# Designing a minibinder against Acinetobacter baumannii ribonuclease 3

The target is the RNase III domain of ribonuclease 3 from Acinetobacter baumannii.

Target sequence: DPRLLSRIGYQFKQPELLQLALTHRSVSHKYNYERLEFLGDSLLGMIIANYLYHAYPHENEGRLTRMRATLVRQEALGKIATDLQLSRCLILSTGELKSGGHHRESILADTVEAIIGAIYLDSS

Starting binder sequence: MSKEDLAKKIKELVEKYGGKDPEIVEAIFALIYVIYWITGRIKELEKLFEELLKDPEKGKKFVEKIIKRFR

Modelled complex:
Amino acid sequence: DPRLLSRIGYQFKQPELLQLALTHRSVSHKYNYERLEFLGDSLLGMIIANYLYHAYPHENEGRLTRMRATLVRQEALGKIATDLQLSRCLILSTGELKSGGHHRESILADTVEAIIGAIYLDSS
Amino acid sequence: MSKEDLAKKIKELVEKYGGKDPEIVEAIFALIYVIYWITGRIKELEKLFEELLKDPEKGKKFVEKIIKRFR
């Protein structure tokens, strides 16, 4: 998995956090990326909101909300996942894999958020 | 350099290198900002953004390389 670490640009101290971020609920109902995704989604939202607040000081809240949604939407996160080649690294059940889960944009986007959460926990 | 200053530099980068696709370029720099923020590497990001703004050839190549990934 050293190629994934190089593409991410972050060296995990706790590799089990990365493994957890890559694990879809189809493999384990208890040990999967969903709690990391929850954390990562909040981090992404907060940091992007901070960026927009300072970059666009004259825009109203409604505009800032729409801009944030555009910057962190599933399509953008899915393209990040493709650049990281996450499809090959996802841990999915055989059934989920056969149904094409490793190419599903929602799973790929969720995984990017989970990786962000994992990086935060590992680096803090 | 404060996080305020980096936000303004992202806006400058988008104005300078956004071309026809300013939303895509903004999303790219914002996500880079997220990664550098959560890893505590804001000072490294300051240097990168300053280099891109100071050297137009380097900045253009950086944005072109990343836009290829987002097709």

All structures and binding outcomes here are computer predictions, not measurements.

## Binder positions 38, 10 and 4

Each step is compared with the parent, the best design so far, which is initially the starting binder. There is reason to expect that the first substitution, p.Ile38Trp, makes binding much weaker. Ile38, on the binder's second helix, rests against the target's Ile116 and Ile119, while its backbone hydrogen-bonds to target Ser123. Trp38 cannot be placed reliably, so its contacts are unknown. The indole may simply be too bulky, and the parent keeps isoleucine.

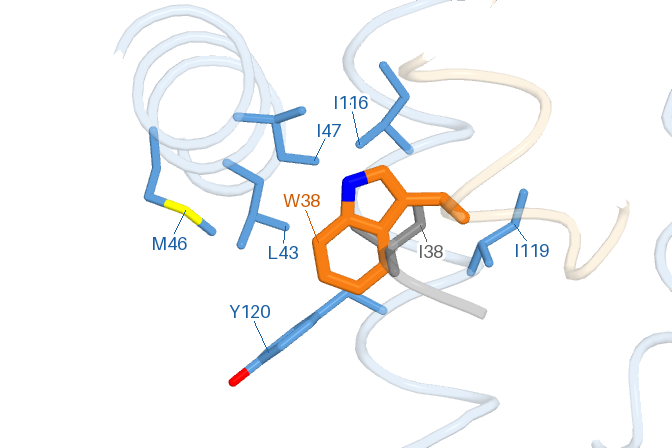
The p.Ile38Trp site, with the old side chain in gray, the new one in orange and target residues, including Ile116, Ile119 and Tyr120, in blue. Throughout, dashed lines are the polar contacts of just the one model drawn; the text follows the consensus of the predictions, so the two can differ.

On the binder's first helix, the p.Ile10Trp variant's predicted grip is far looser than before. Both side chains touch the target's Tyr51, so the contacts alone do not explain the loss. Perhaps the large, rigid ring fits poorly beside the tyrosine. The substitution is dropped.

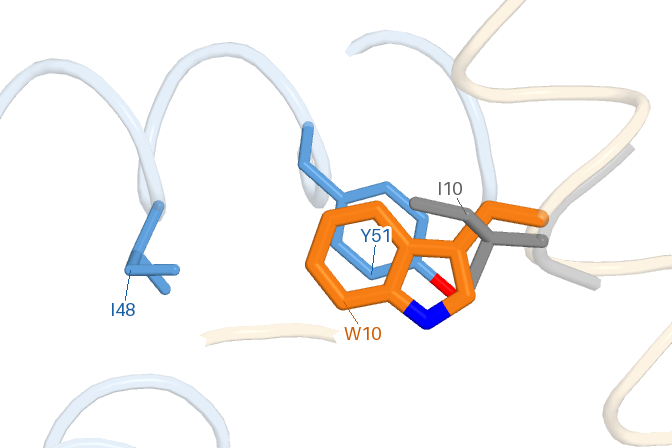
The p.Ile10Trp substitution beside target Ile48 and Tyr51.

Introduced near the start of that helix, p.Glu4Val is a neutral change for predicted binding. Valine lies against the target's His54 just as glutamate does, which suggests that the negative charge adds little. The parent stays as it is.

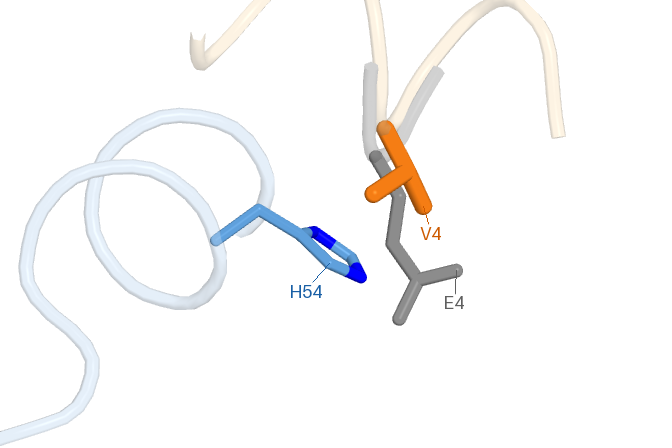
The p.Glu4Val substitution beside target His54.

According to the structural model, p.Glu4Thr also leaves binding essentially unaffected. Threonine keeps the contact with target His54 and adds a hydrogen bond to it. Such a bond may only replace one with water, which would explain the lack of gain. Glu4 remains.

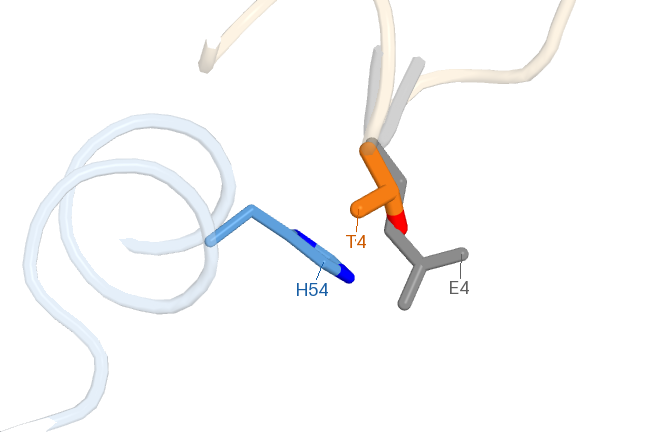
The p.Glu4Thr substitution next to target His54.

## The second helix and the target's Asp83

We can expect p.Glu26Ile to make binding much weaker. In the parent, Glu26 on the second helix nestles against the target's Tyr51 and Tyr56 and hydrogen-bonds to both. Isoleucine has no polar group to offer and only grazes target Leu71. Further away, binder Val34 loses target Leu44 and Ile48, and binder Arg69 lies less snugly against target Asp83. Glutamate is retained.

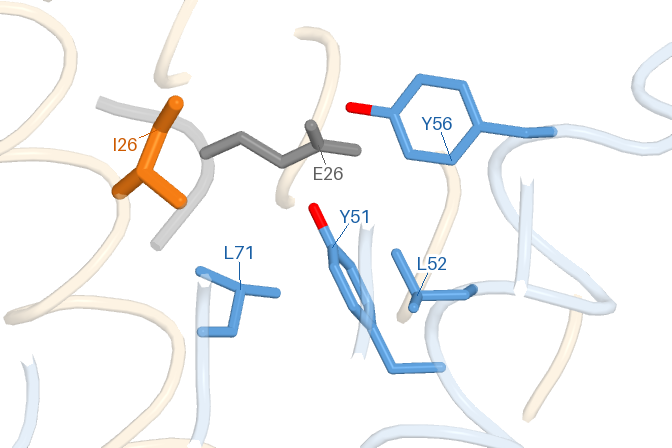
The p.Glu26Ile substitution among target Tyr51, Leu52, Tyr56 and Leu71.

The p.Val34Leu variant's modelled grip is looser than the parent's. Val34, further along the same helix, meets the target's Leu44, Ile47 and Ile48. Leucine keeps the first two and trades Ile48 for Ile116. The partners are still hydrophobic, so the likely problem is the shape of the longer side chain. Valine stays.

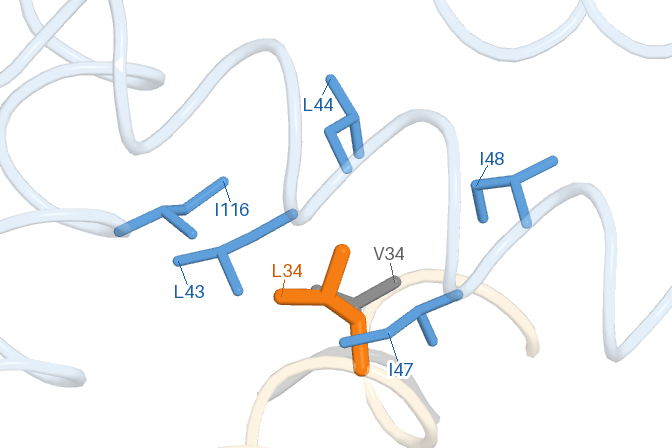
The p.Val34Leu substitution with target Leu44, Ile47, Ile48 and Ile116.

On the binder's fourth helix, p.Arg69Lys is computed to be neutral for binding. Lysine preserves both the close contact and the salt bridge with target Asp83, and binder Leu31 picks up target Leu77. Either positive side chain appears able to serve the aspartate, and the parent keeps arginine.

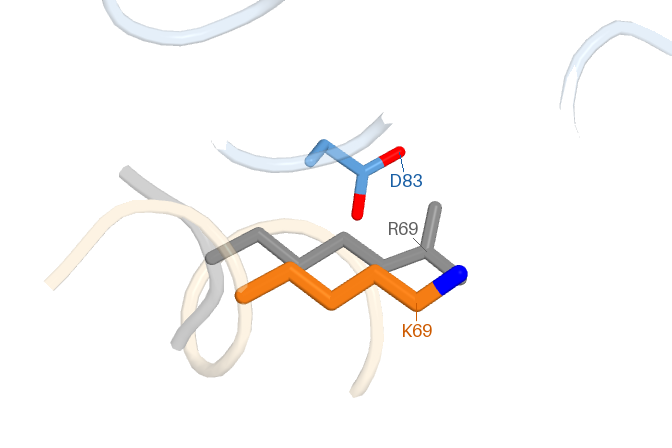
The p.Arg69Lys substitution beside target Asp83.

Back on the second helix, the model indicates that p.Glu26Lys sharply decreases binding. Lysine lies against target Leu71 and loses both tyrosines. Binder Ile35 gains target Ile8, but the binder's Val34 slips off target Leu44, and Arg69 again fits less closely against target Asp83. An ammonium group cannot accept hydrogen bonds as a carboxylate does, which probably matters here. Lysine is not adopted.

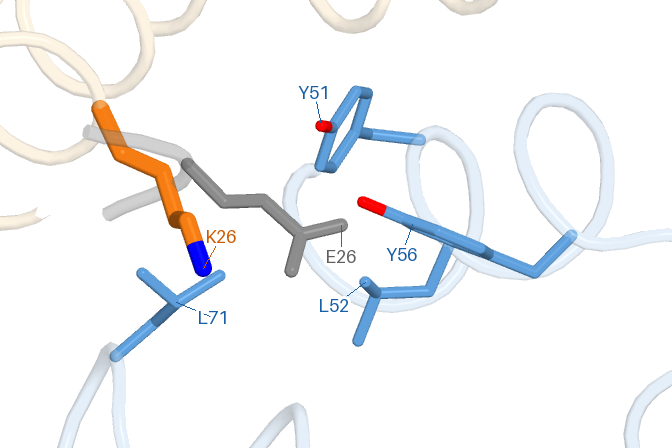
The p.Glu26Lys substitution with target Tyr51, Tyr56 and Leu71.

There is reason to expect much weaker binding from p.Glu26Arg as well. Arginine also settles against target Leu71 instead of the tyrosines, while binder Phe70 loses target Lys79 and Ile80. None of the three replacements can accept hydrogen bonds from the tyrosine hydroxyls, and all disturb distant contacts. I infer that Glu26 helps position the whole binder, and it stays in the parent.

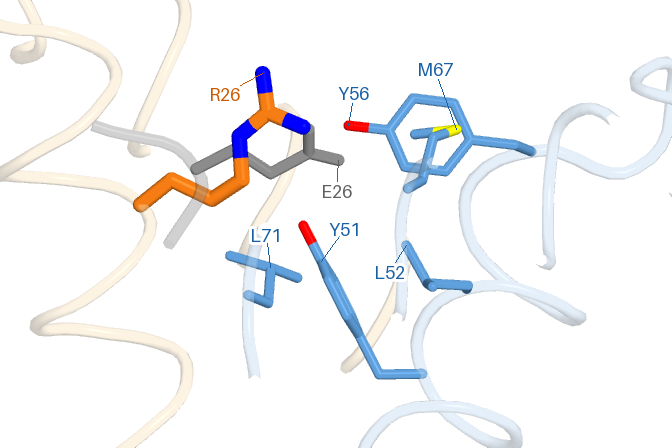
The p.Glu26Arg substitution with target Tyr51, Tyr56, Met67 and Leu71.

The p.Trp37Phe variant's predicted hold on the target is looser than before. Trp37, late in the second helix, spans the target's Met46, Ile47 and Asn50, whereas phenylalanine reaches only Ile47. This surface seems to need the breadth of the two-ring indole, so tryptophan is kept.

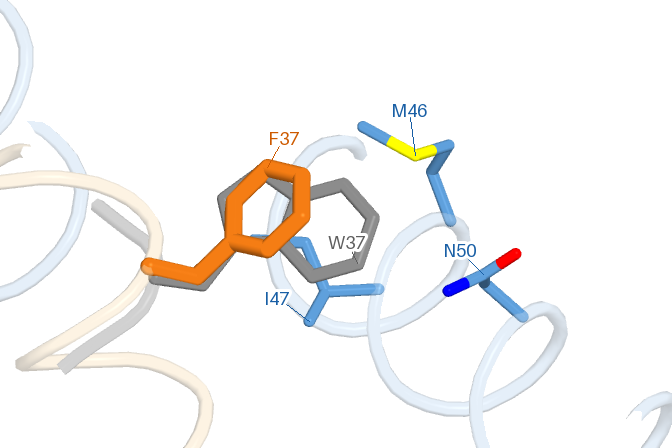
The p.Trp37Phe substitution against target Met46, Ile47 and Asn50.

## The rim near the target's His54 and Gly9

Introduced into the first helix, p.Lys8Arg makes no real difference to modelled binding. Lys8 only brushes target His54, and arginine finds no lasting partner on the target. There is apparently little to lose at this position, and the parent is unchanged.

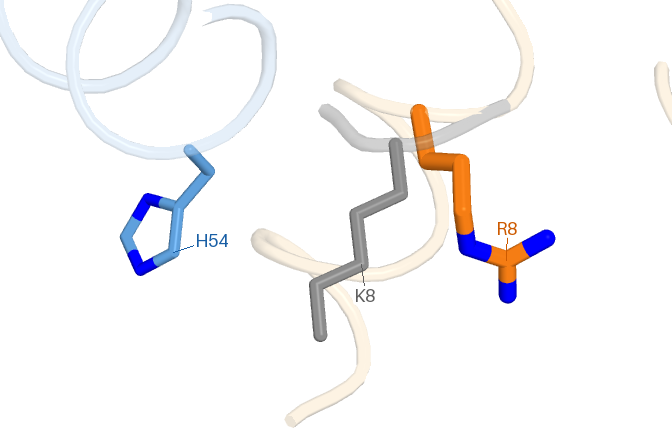
The p.Lys8Arg substitution near target His54.

According to the model, p.Arg41Gln leaves binding about where it is. Arg41, in the loop after the second helix, hydrogen-bonds to the backbone of target Gly9, while glutamine makes no consistent contact. That bond is evidently dispensable, perhaps because it joins two loops. Arg41 remains.

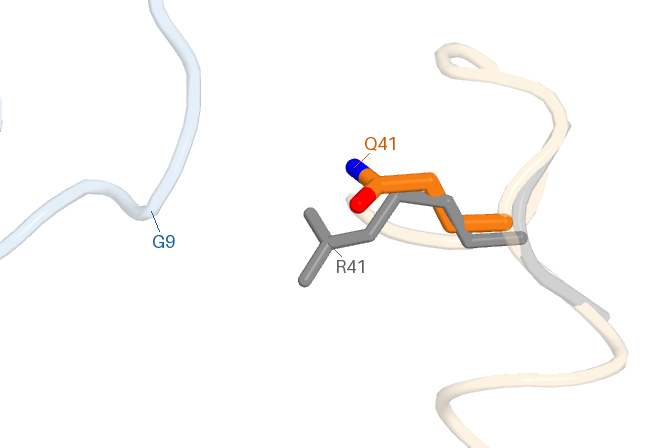
The p.Arg41Gln substitution near target Gly9.

## The hydrophobic surfaces around the target's Ile80, Tyr51 and Ile116

There is reason to expect that p.Leu31Phe makes binding stronger. Leu31, in the middle of the second helix, touches only the target's Ile80. Phenylalanine keeps that contact and also reaches Leu84, Val112 and Ile116, suggesting that it fills hydrophobic space left open by leucine.

Other contacts shift too. Binder Ile28 meets target Asp83, and binder Arg69 adds a hydrogen bond to that aspartate's backbone. Binder Phe70 exchanges target Ile80 for Thr82, and binder Val34 loses target Leu44. This variant becomes the parent.

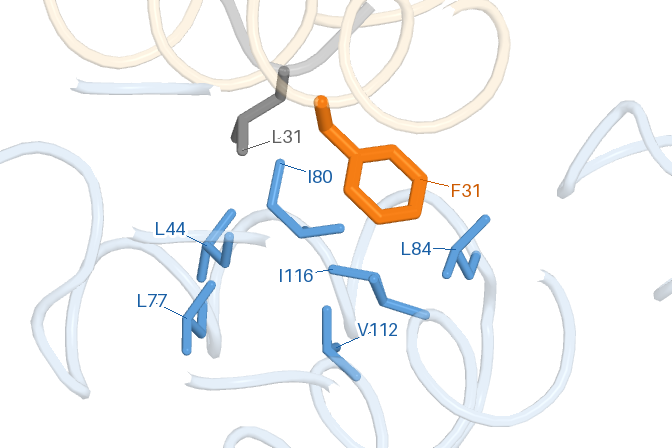
The p.Leu31Phe substitution among target Ile80, Leu84, Val112 and Ile116.

In the next step, the p.Ile10Leu variant's computed grip is tighter than before. Both isomers lie against target Tyr51, so no new partner accounts for the gain. Leucine branches further from the backbone and generally suits a helix better, and either property could help. It is carried forward alongside Phe31.

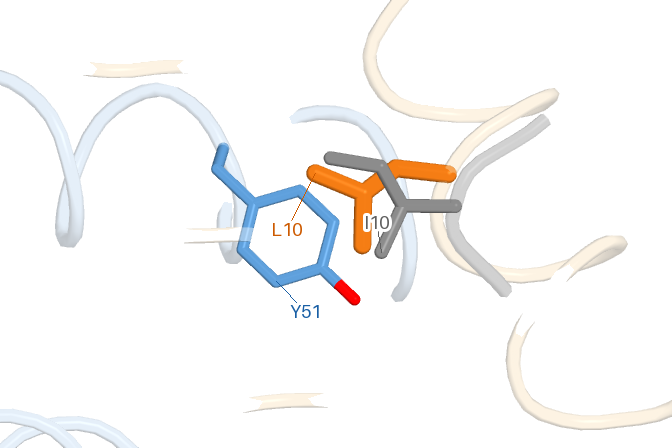
The p.Ile10Leu substitution beside target Tyr51.

Introduced into this new parent, p.Ile38Ala is a setback for predicted binding. Ile38 now touches target Tyr120 as well as Ile116 and Ile119. Alanine loses all three and keeps only the backbone hydrogen bond to target Ser123. Binder Val34 gains target Ile48, but binder Arg69 loses its bond to the target's Asp83 backbone, and binder Phe70 leaves target Thr82. Together with the tryptophan result, this suggests a site that suits a medium-sized hydrophobic residue. Isoleucine stays.

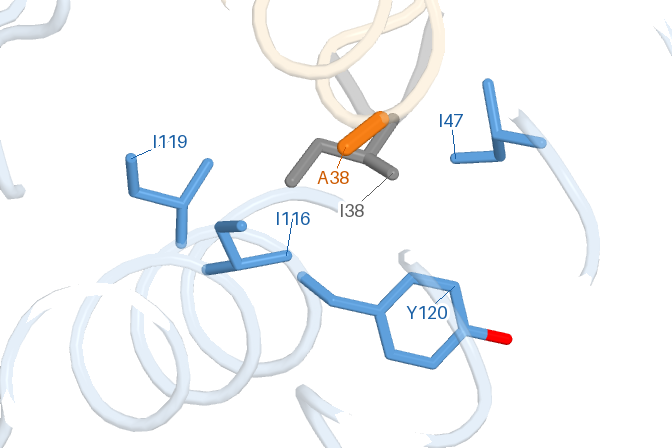
The p.Ile38Ala substitution with target Ile47, Ile116, Ile119 and Tyr120.

According to the structural model, p.Leu10Ser greatly decreases binding. Serine still touches target Tyr51, and binder Val34 gains target Ile48, so the contacts do not reveal the cause. A small polar side chain presumably covers the ring poorly. Across the four residues seen here, a mid-sized aliphatic shape appears to fit best, and leucine is kept.

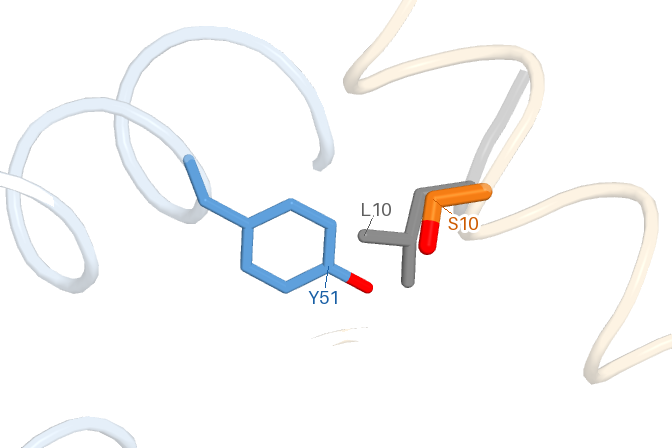
The p.Leu10Ser substitution next to target Tyr51.

## Binder positions 70 and 12

We can expect p.Phe70Tyr to make binding neither stronger nor weaker. Phe70, on the fourth helix, lies against the target's Lys79, Thr82 and Asp83. Tyrosine keeps the first two and forms no new hydrogen bond to the target. This polar surface seems to tolerate the hydroxyl without rewarding it, so phenylalanine remains.

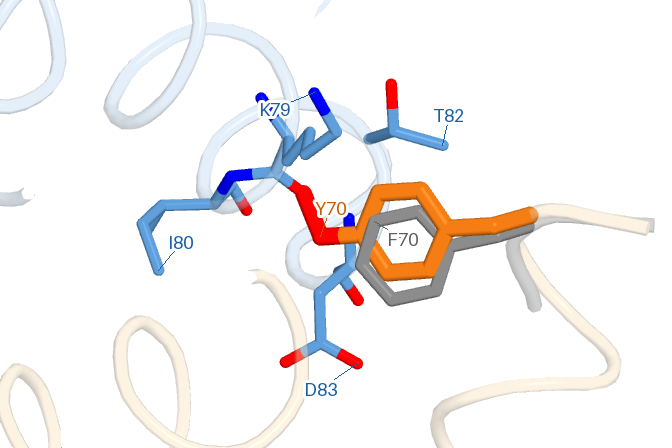
The p.Phe70Tyr substitution with target Lys79, Ile80, Thr82 and Asp83.

The p.Glu12Lys variant's predicted grip is no tighter or looser than before. Neither side chain at this first-helix position stays in contact with the target, which probably explains why reversing the charge matters so little. The parent keeps glutamate.

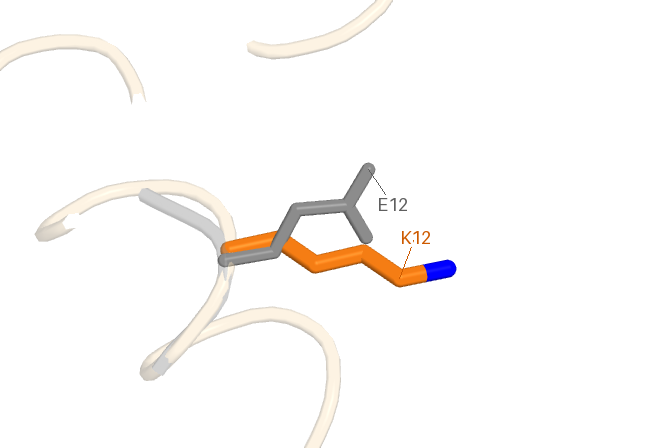
The p.Glu12Lys substitution, with no target residue close enough to be drawn.

## What this target wants from a binder

The best design carries p.Leu31Phe and p.Ile10Leu. Its interface is modelled with confidence, and it is predicted to bind far better than the starting binder.

Final binder sequence: MSKEDLAKKLKELVEKYGGKDPEIVEAIFAFIYVIYWITGRIKELEKLFEELLKDPEKGKKFVEKIIKRFR

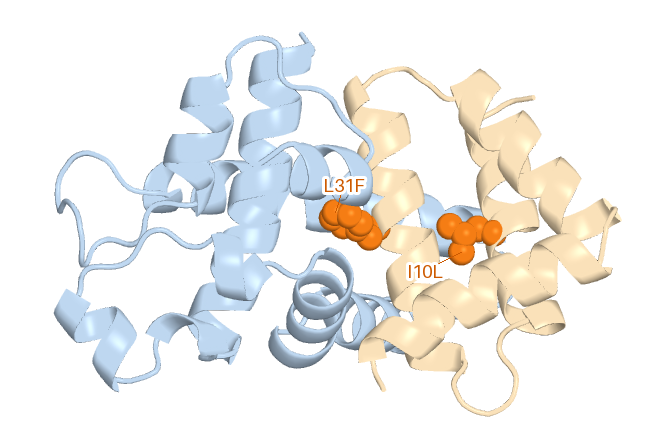
The final complex, with the target in pale blue, the binder in pale orange and the side chains that differ from the start as orange spheres.

The predictions favor a second helix whose hydrophobic side chains match the space available. Binder Phe31 reaches the target's Ile80, Leu84, Val112 and Ile116, and the compact Val34 sits against target Ile47 and Ile116. The broad Trp37 covers target Met46, Ile47 and Asn50, while the medium-sized Ile38 meets target Ile116, Ile119 and Tyr120.

Around the target's Tyr51, they favor leucine at binder position 10 and glutamate at position 26, where it can accept hydrogen bonds from target Tyr51 and Tyr56. Either arginine or lysine at binder position 69 pairs with target Asp83, and either phenylalanine or tyrosine serves at 70. Binder positions 4, 8, 12 and 41 tolerate the substitutions tried without any predicted gain.

The changes to avoid, on these predictions, are hydrophobic or positive replacements for binder Glu26, very large or very small residues at positions 10 and 38, a longer side chain at 34 and a smaller ring at 37.